User: One glutamate on a helix of this target is touched by both chains of an antibody Fv. The target is a putative Fis-like DNA-binding protein from Piscirickettsia.

Target sequence: MSDETEKTLRHHVEDAVAKFLADSEGCHLTNLYEVILKEVEIPLIETALAFTAGNQSETARMLGINRGTLRKKIRQYSIE

Starting Fv: VH: QVQLQQPGAELVKPGASVKLSCKASGYDFTIFYIHWVKQRPGHGLEWIGEILPSLGFTNYNEKIQKKATLTADKSSSTAFMQLSSLTSEDSAVYYCARGLSHNKMDVWGAGTTVTVSS VL: DILLTQSPAILSVSPGERVSFSCRASQSIRNFLHWYQQRTNGSPRLLIKYATMLASGIPSRFSGSGSGTDFTLSINSVESEDIANYYCQQGLKYPVTFGSGTKLEIK

Predicted structure:
Amino acid sequence: MSDETEKTLRHHVEDAVAKFLADSEGCHLTNLYEVILKEVEIPLIETALAFTAGNQSETARMLGINRGTLRKKIRQYSIE
Amino acid sequence: QVQLQQPGAELVKPGASVKLSCKASGYDFTIFYIHWVKQRPGHGLEWIGEILPSLGFTNYNEKIQKKATLTADKSSSTAFMQLSSLTSEDSAVYYCARGLSHNKMDVWGAGTTVTVSS
Amino acid sequence: DILLTQSPAILSVSPGERVSFSCRASQSIRNFLHWYQQRTNGSPRLLIKYATMLASGIPSRFSGSGSGTDFTLSINSVESEDIANYYCQQGLKYPVTFGSGTKLEIK
């Protein structure tokens, strides 16, 4: 195992939110939740699809969401 | 239609700087990374770095000297790469390319040919 | 850095022949290996993603195989429009790296 300290998912999200808030100082934020959730959902879905070689039924089962929901998110995020 | 538009050519003098543009259309500019890739004549492809426009996050190829600065303007859907302190080694075609995840670059611009002439 | 070694540097084949391109990674990159085609005076075009999956709009004569460190791009019946340079690229670790390329020539 590498001796390098590995950031947890929680730590990565923490860093991303802190940076975004710092860069947005003085702006009215109305959509922070959706911005951050989208940034997490995109790599989650793409990585799961890569793992299942594009099998949407297996991907939906892996993610714990129904296939219709998965299909909507794939369309929303332009995943192809 | 997804497109990344780059100017065809830039002629610059040694020691100067240049700012290359990459204008995106046909998709949500904020959710795709924009990568920049250098190709010298007779050489392969060299990754310079990437930017995620939604958050402004950048990653650079640390083996390349600090020549490049990546920025993005969400309002104009345009990514920029500024190259500074240019030498003849910087003469190359510079591509921008978009990627959603895992550094998979699914759409490429036509490239900007930068010529550094003494 | 993850070194990608492509061999051979040049492949020369006749139309209709099967051809294979080799890419070897200096350490395991699992399936995070992508293949690109670049025609003369063109920009790169994604052919294969995640080692084995055809990208959108790519003809079925192209295929990819491999995982870990050894990867292969194949064209099962070469056409004249396939004259190009072919590059592999790993997406697992920073910095992103490309292979040196293999040039396909048609006799």

How do they meet?

Model: That glutamate is Glu46, contacted by VH Ser101, His102 and Lys104 and by VL Tyr50. VH CDR-H1 lies near the target's Lys38 and Ile42, and CDR-H2 near Phe20 and Glu39. Numbering is sequential along each chain, and residues without a VH or VL label are the target's. All structures here, and all judgments of whether binding rises, falls or holds, are computed rather than measured.

User: In what direction, if any, would VH Asp28Gly with VL Ser56Thr move binding?

Model: Downward, by prediction. VH Asp28 forms a salt bridge with Lys38, which glycine cannot do, while VL Ser56 only grazes Glu80. The lost charge is a plausible cause, but the edits come together and the candidate has no reliable pose.

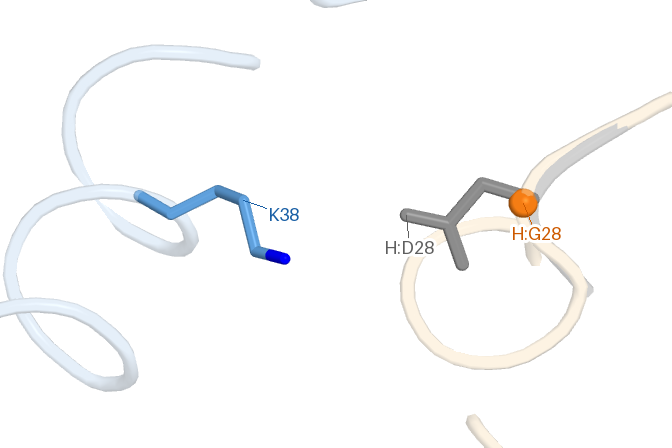
VH Asp28Gly near Lys38, overlaid on the parent's pose, with old side chains gray, new ones orange and target residues blue. The close-ups each come from a single predicted structure, whose polar contacts are dashed; the text goes by what most predictions agree on, which may be fewer bonds.

User: Is this binder improved by VH Phe32Asp with VH Ser54Asn?

Model: It appears not; predicted binding worsens. VH Phe32 rests against Ser78, and VH Ser54 hydrogen-bonds to Glu39. The new contacts are uncertain, though trading a ring for a carboxylate may suit this glutamate-rich surface poorly.

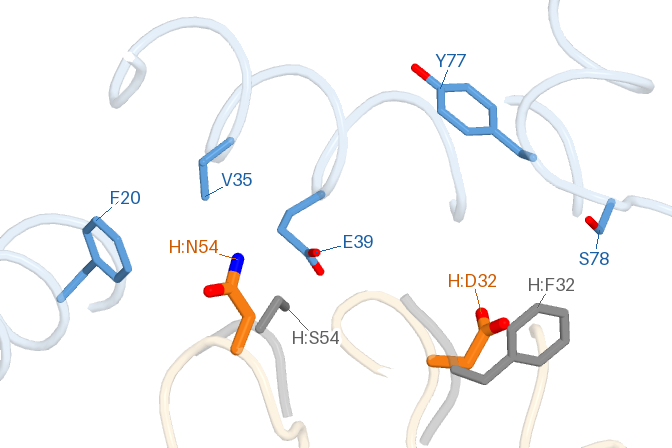
VH Phe32Asp and Ser54Asn overlaid on the parent's pose, with Glu39, Tyr77 and Ser78.

User: Is VH Ile31Asn a neutral change?

Model: No, it's predicted to be detrimental. In CDR-H1, isoleucine lies against Lys38, Ile42 and Tyr77. Polar asparagine may give up some of that nonpolar contact in this parent sequence, but the model cannot place the candidate with confidence.

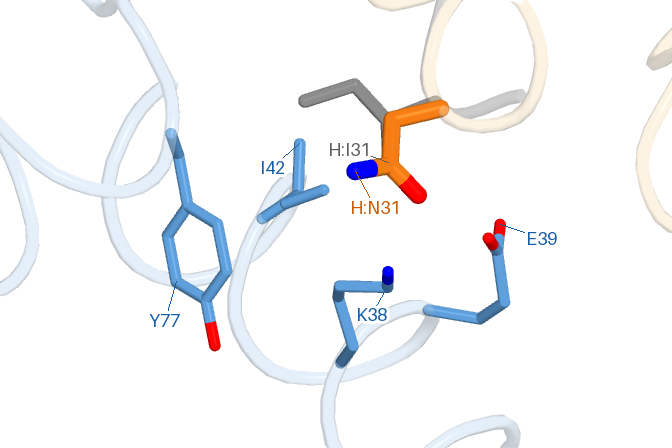
VH Ile31Asn overlaid on the parent's pose, beside Lys38, Ile42 and Tyr77.

User: If VH Leu100Phe and His102Tyr were made together, would the binder lose grip?

Model: Yes, its modelled grip would loosen. In CDR-H3, VH Leu100 touches Ile42 and Ile79, while VH His102 touches Glu46 and hydrogen-bonds to Thr47. Both replacements are larger, so crowding is possible, although no dependable pose confirms it.

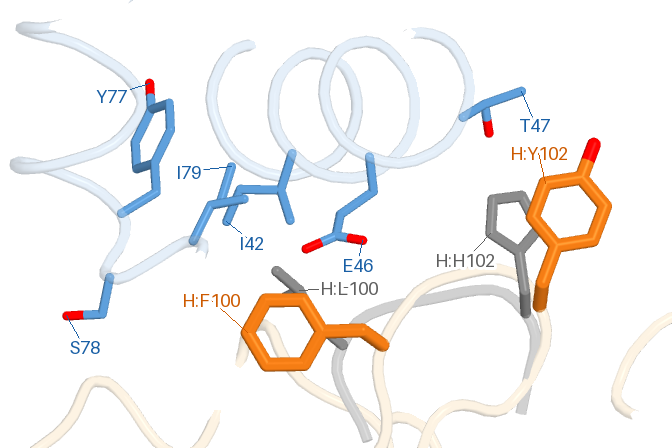
VH Leu100Phe and His102Tyr with Ile42, Glu46, Thr47 and Ile79.

User: Hypothetically, would VH Ser54Tyr with VH Ser101Asn make binding worse or better?

Model: Worse, the prediction says. VH Ser54 bonds to Glu39 and VH Ser101 sits against Glu46. Larger side chains may not fit where these serines approach the glutamates, but the candidate's placement is unresolved.

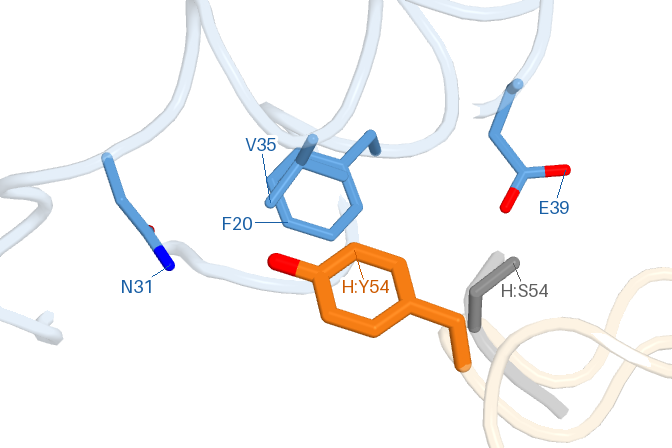
VH Ser54Tyr overlaid on the parent's pose, near Phe20, Val35 and Glu39.

User: Which way would VH Ser54Ala with VH Leu55Lys move binding?

Model: Downward, as computed. Alanine lacks the hydroxyl that bonds to Glu39, and lysine puts a charge where leucine covers Phe20 and Glu39. Either could hurt, and no trustworthy pose emerges.

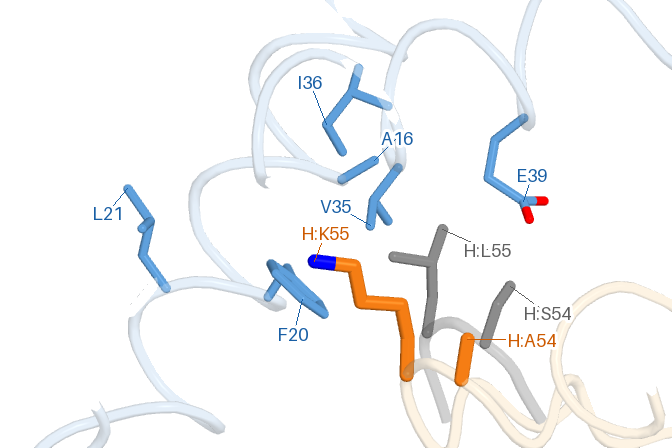
VH Ser54Ala and Leu55Lys overlaid on the parent's pose, near Phe20 and Glu39.

User: Is the binder improved by VH Ile31Tyr?

Model: It appears not; modelled binding worsens. Tyrosine could in principle cover Lys38, Ile42 and Tyr77 as isoleucine does. With the pose uncertain, the contacts offer no explanation.

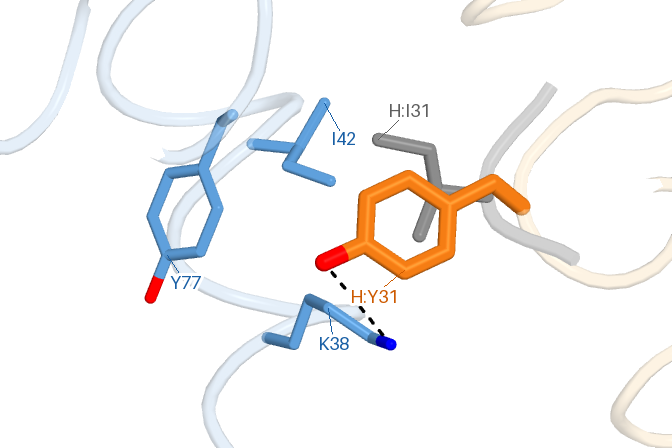
VH Ile31Tyr beside Lys38, Ile42 and Tyr77.

User: Is VH Leu100Tyr with VL Tyr50Asn neutral?

Model: No, it's expected to be detrimental. A ring again replaces the leucine beside Ile42 and Ile79, and VL loses the tyrosine that bonds to Glu46 and leans on Ala50. Crowding or shortened reach could be responsible, but the binding geometry is unclear. The starting design remains the parent sequence.

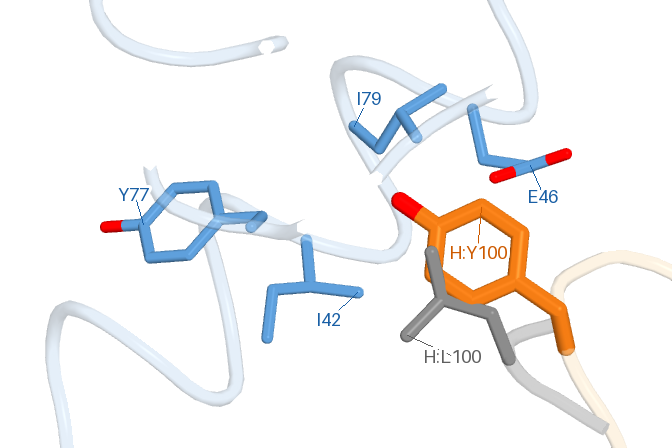
VH Leu100Tyr overlaid on the parent's pose, among Ile42, Glu46, Tyr77 and Ile79.

User: Would a candidate with VH Asn103Gly and VL Leu92Val lose grip?

Model: No, its predicted grip would tighten, and it becomes the parent sequence. Neither position steadily touches the target, before or after. Elsewhere, VH Leu52 settles against Glu39 and VL Lys49 against Glu80, while VH His102 leaves Glu46. The effect seems indirect, perhaps through the shapes of CDR-H3 and CDR-L3, and neither edit can be credited alone.

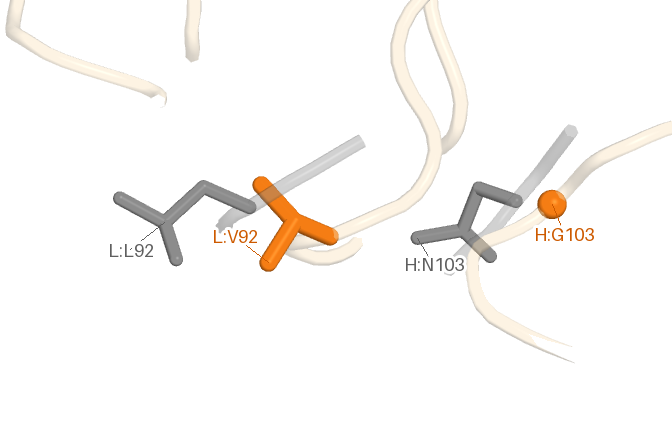
VH Asn103Gly and VL Leu92Val, with no target residue close enough to draw.

User: Would VH Phe57Val with VH Arg98Thr make binding worse or better?

Model: Much worse, by prediction. VH Phe57 in CDR-H2 lies across Ala16 and Lys19, and valine probably cannot span them. VH Arg98 only brushes Ser78, but might support CDR-H3. The candidate finds no convincing pose.

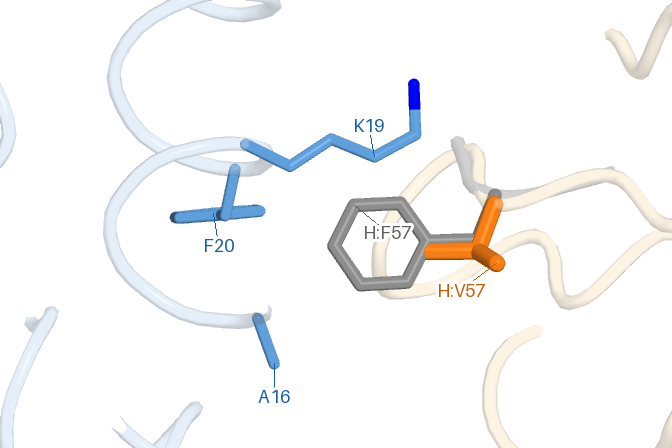
VH Phe57Val facing Ala16, Lys19 and Phe20.

User: Where would VL Asn31Tyr with VL Phe32Leu move binding?

Model: Downward, in the model. In CDR-L1, VL Asn31 hydrogen-bonds to the backbone of Ala50, and VL Phe32 lightly touches Ala50 and Phe51. Tyrosine may be too long to keep that bond, though the new arrangement is uncertain.

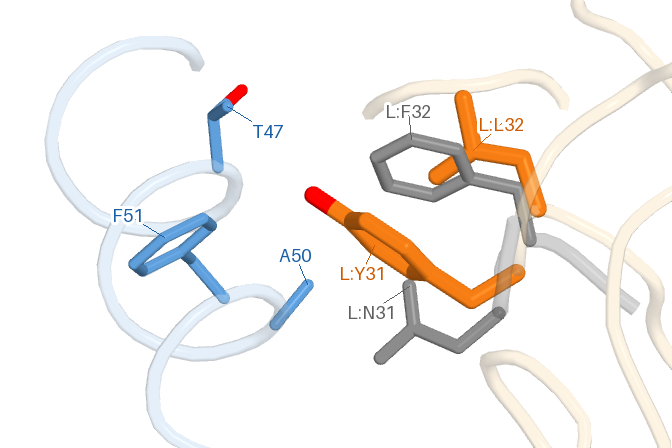
VL Asn31Tyr and Phe32Leu near Thr47, Ala50 and Phe51.

User: Is the binder improved by VH Ile31Asn with VH Leu52Arg?

Model: It appears so, computationally, and both edits are carried forward. VH Arg52 keeps leucine's contact with Glu39 and adds a salt bridge. VH Asn31 gives up Tyr77, keeps Ile42 and hydrogen-bonds to Lys38.

Elsewhere, VH Thr30 bonds to Lys38, VH Phe57 reaches Phe20 and VL Tyr50 bonds to Glu46. VH Ser101 loses its hydrogen bonds to Glu46, and VL Lys49 its packing against Glu80. Since the asparagine alone fared worse earlier, arginine is the likelier source of the gain, but the parent differs too.

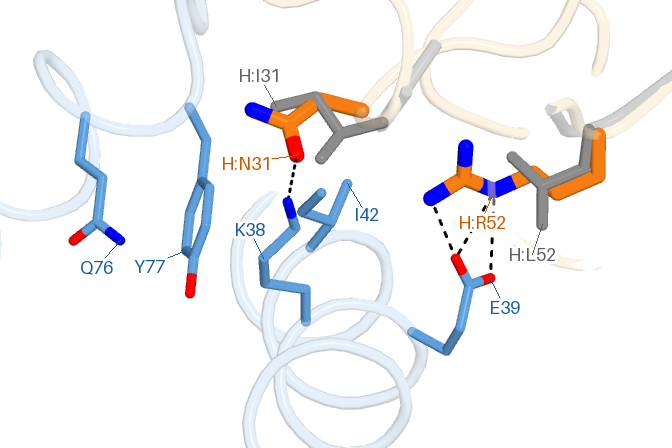
VH Ile31Asn and Leu52Arg with Lys38, Glu39, Ile42 and Tyr77.

User: Is VH Leu55Thr with VH Phe57Leu neutral?

Model: No, it's predicted to be strongly detrimental. Threonine keeps Phe20 but loses Glu39. Leucine abandons Ala16, Lys19 and Phe20 for Asp23, a poor partner for a hydrocarbon. VH Arg52 also stops packing against Glu39. Together, the original side chains seem to form a nonpolar cover that the smaller pair cannot.

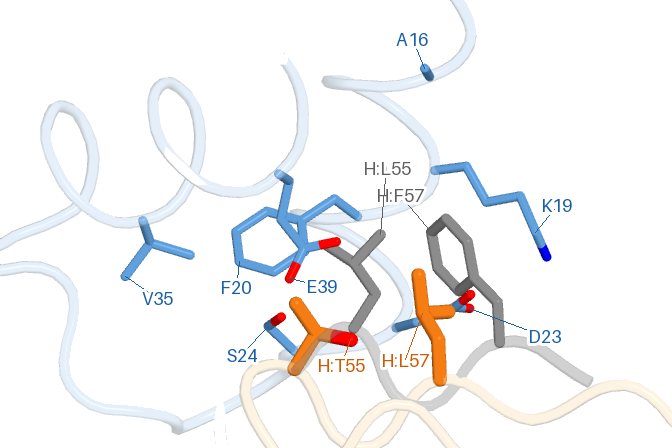
VH Leu55Thr and Phe57Leu near Ala16, Lys19, Phe20, Asp23 and Glu39.

User: If VH Phe57Gly were made, would the binder lose grip?

Model: Yes, its computed grip would loosen. Glycine retains no steady contact with Ala16, Lys19 or Phe20, and VH Arg52 again loses its packing against Glu39. This single edit shows that the ring contributes to predicted binding, perhaps partly by bracing the arginine.

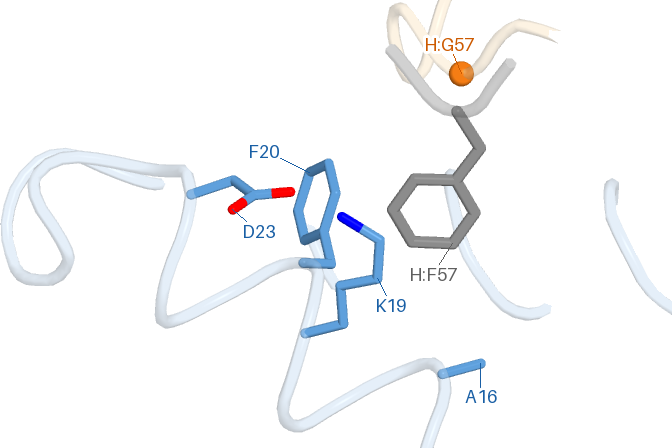
VH Phe57Gly opposite Ala16, Lys19, Phe20 and Asp23.

User: Would VH Leu100Phe with VH Ser101Ile be worse or better?

Model: Worse, as modelled. Phenylalanine keeps Glu46 but loses leucine's contacts with Ile42 and Ile79. Isoleucine adds Pro43 to the Glu46 contact, yet has no hydroxyl to offer the carboxylate. VH Lys104 gains a bond to the Glu80 backbone, while VH Phe57 slips off Phe20. Extra bulk in CDR-H3 may be shifting the fit.

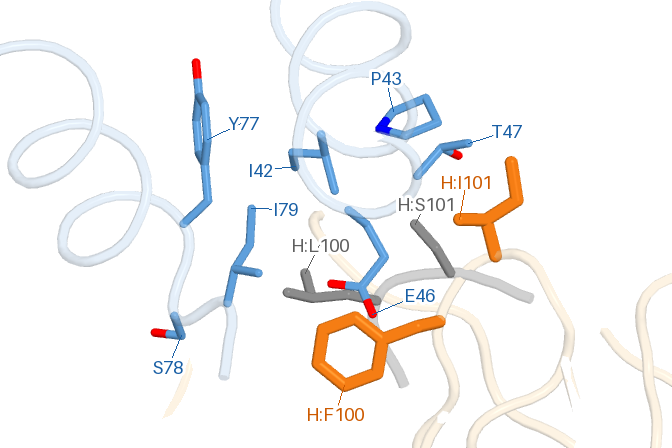
VH Leu100Phe and Ser101Ile with Ile42, Pro43, Glu46 and Ile79.

User: In what direction would VH Leu100Ala move binding?

Model: Sharply upward, by prediction, making this the parent sequence. Alanine gives up Ile42 and Ile79 and hardly reaches Glu46. However, VH Ser101 now hydrogen-bonds to Glu46 through both backbone and side chain. VH Lys104 trades its Glu46 salt bridge for a bond to the Glu80 backbone, and VL Tyr50 loses its Glu46 bond. A small residue probably lets the loop seat better, which also fits the poorer candidates with rings here.

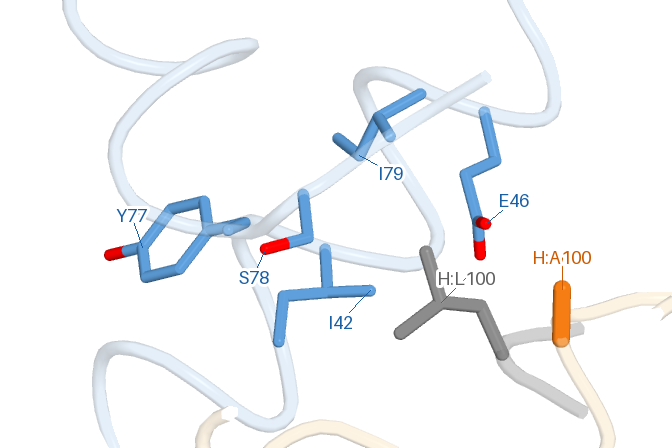
VH Leu100Ala near Ile42, Glu46, Tyr77 and Ile79.

User: Is the binder improved by VH Asn31Tyr?

Model: It appears not; predicted binding barely changes, and asparagine stays. Tyrosine gives up the hydrogen bond to Lys38 but lies against Lys38, Ile42 and Tyr77, apparently an even exchange. Tyrosine fared worse than isoleucine in the starting design, so context seems to matter here.

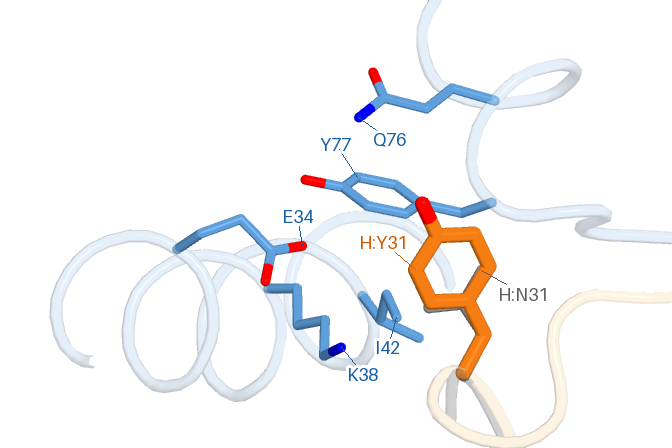
VH Asn31Tyr beside Lys38, Ile42 and Tyr77.

User: Which design comes out best?

Model: The one carrying VH Ile31Asn, Leu52Arg, Leu100Ala and Asn103Gly with VL Leu92Val. Its predicted binding is far better than the starting design's, and its interface is modelled confidently.

Final sequence: VH: QVQLQQPGAELVKPGASVKLSCKASGYDFTNFYIHWVKQRPGHGLEWIGEIRPSLGFTNYNEKIQKKATLTADKSSSTAFMQLSSLTSEDSAVYYCARGASHGKMDVWGAGTTVTVSS VL: DILLTQSPAILSVSPGERVSFSCRASQSIRNFLHWYQQRTNGSPRLLIKYATMLASGIPSRFSGSGSGTDFTLSINSVESEDIANYYCQQGVKYPVTFGSGTKLEIK

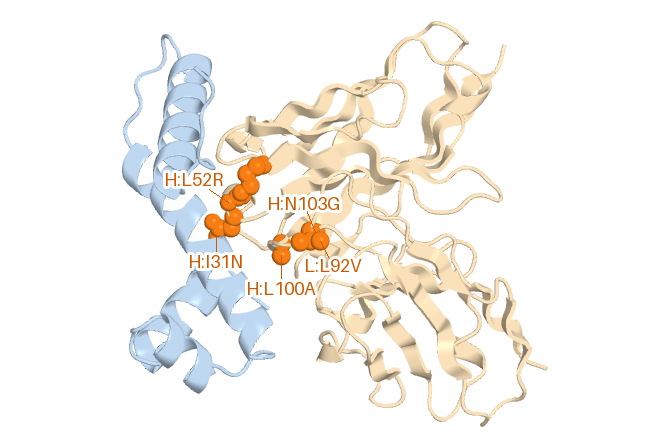
The final complex, with the target pale blue, the binder pale orange and side chains that differ from the start as orange spheres.

User: What does this target want from a binder?

Model: The predictions favor polar partners for its helical charges: VH Arg52 and Ser54 at Glu39, VH Ser101 at Glu46, and VH Thr30 and Asn31 at Lys38, although tyrosine serves equally at VH 31. They favor nonpolar cover over Ala16, Lys19 and Phe20, from the ring of VH Phe57 with VH Leu55 beside it, and a small side chain at VH 100.

Around that core, VH His102 bonds to Thr47, and VH Lys104 and VL Lys49 bond to the Glu80 backbone. VH Phe32 meets Ser78, while VL Arg30, Tyr50 and Met53 cover Phe51, Ala50 and Ala53. None of these is tested alone, nor is VH Asp106, which sits near the like charge of Glu80.

The predictions disfavor shrinking VH Phe57 and, on the weaker evidence of paired edits, putting rings at VH 100 or replacing the serines that face the glutamates.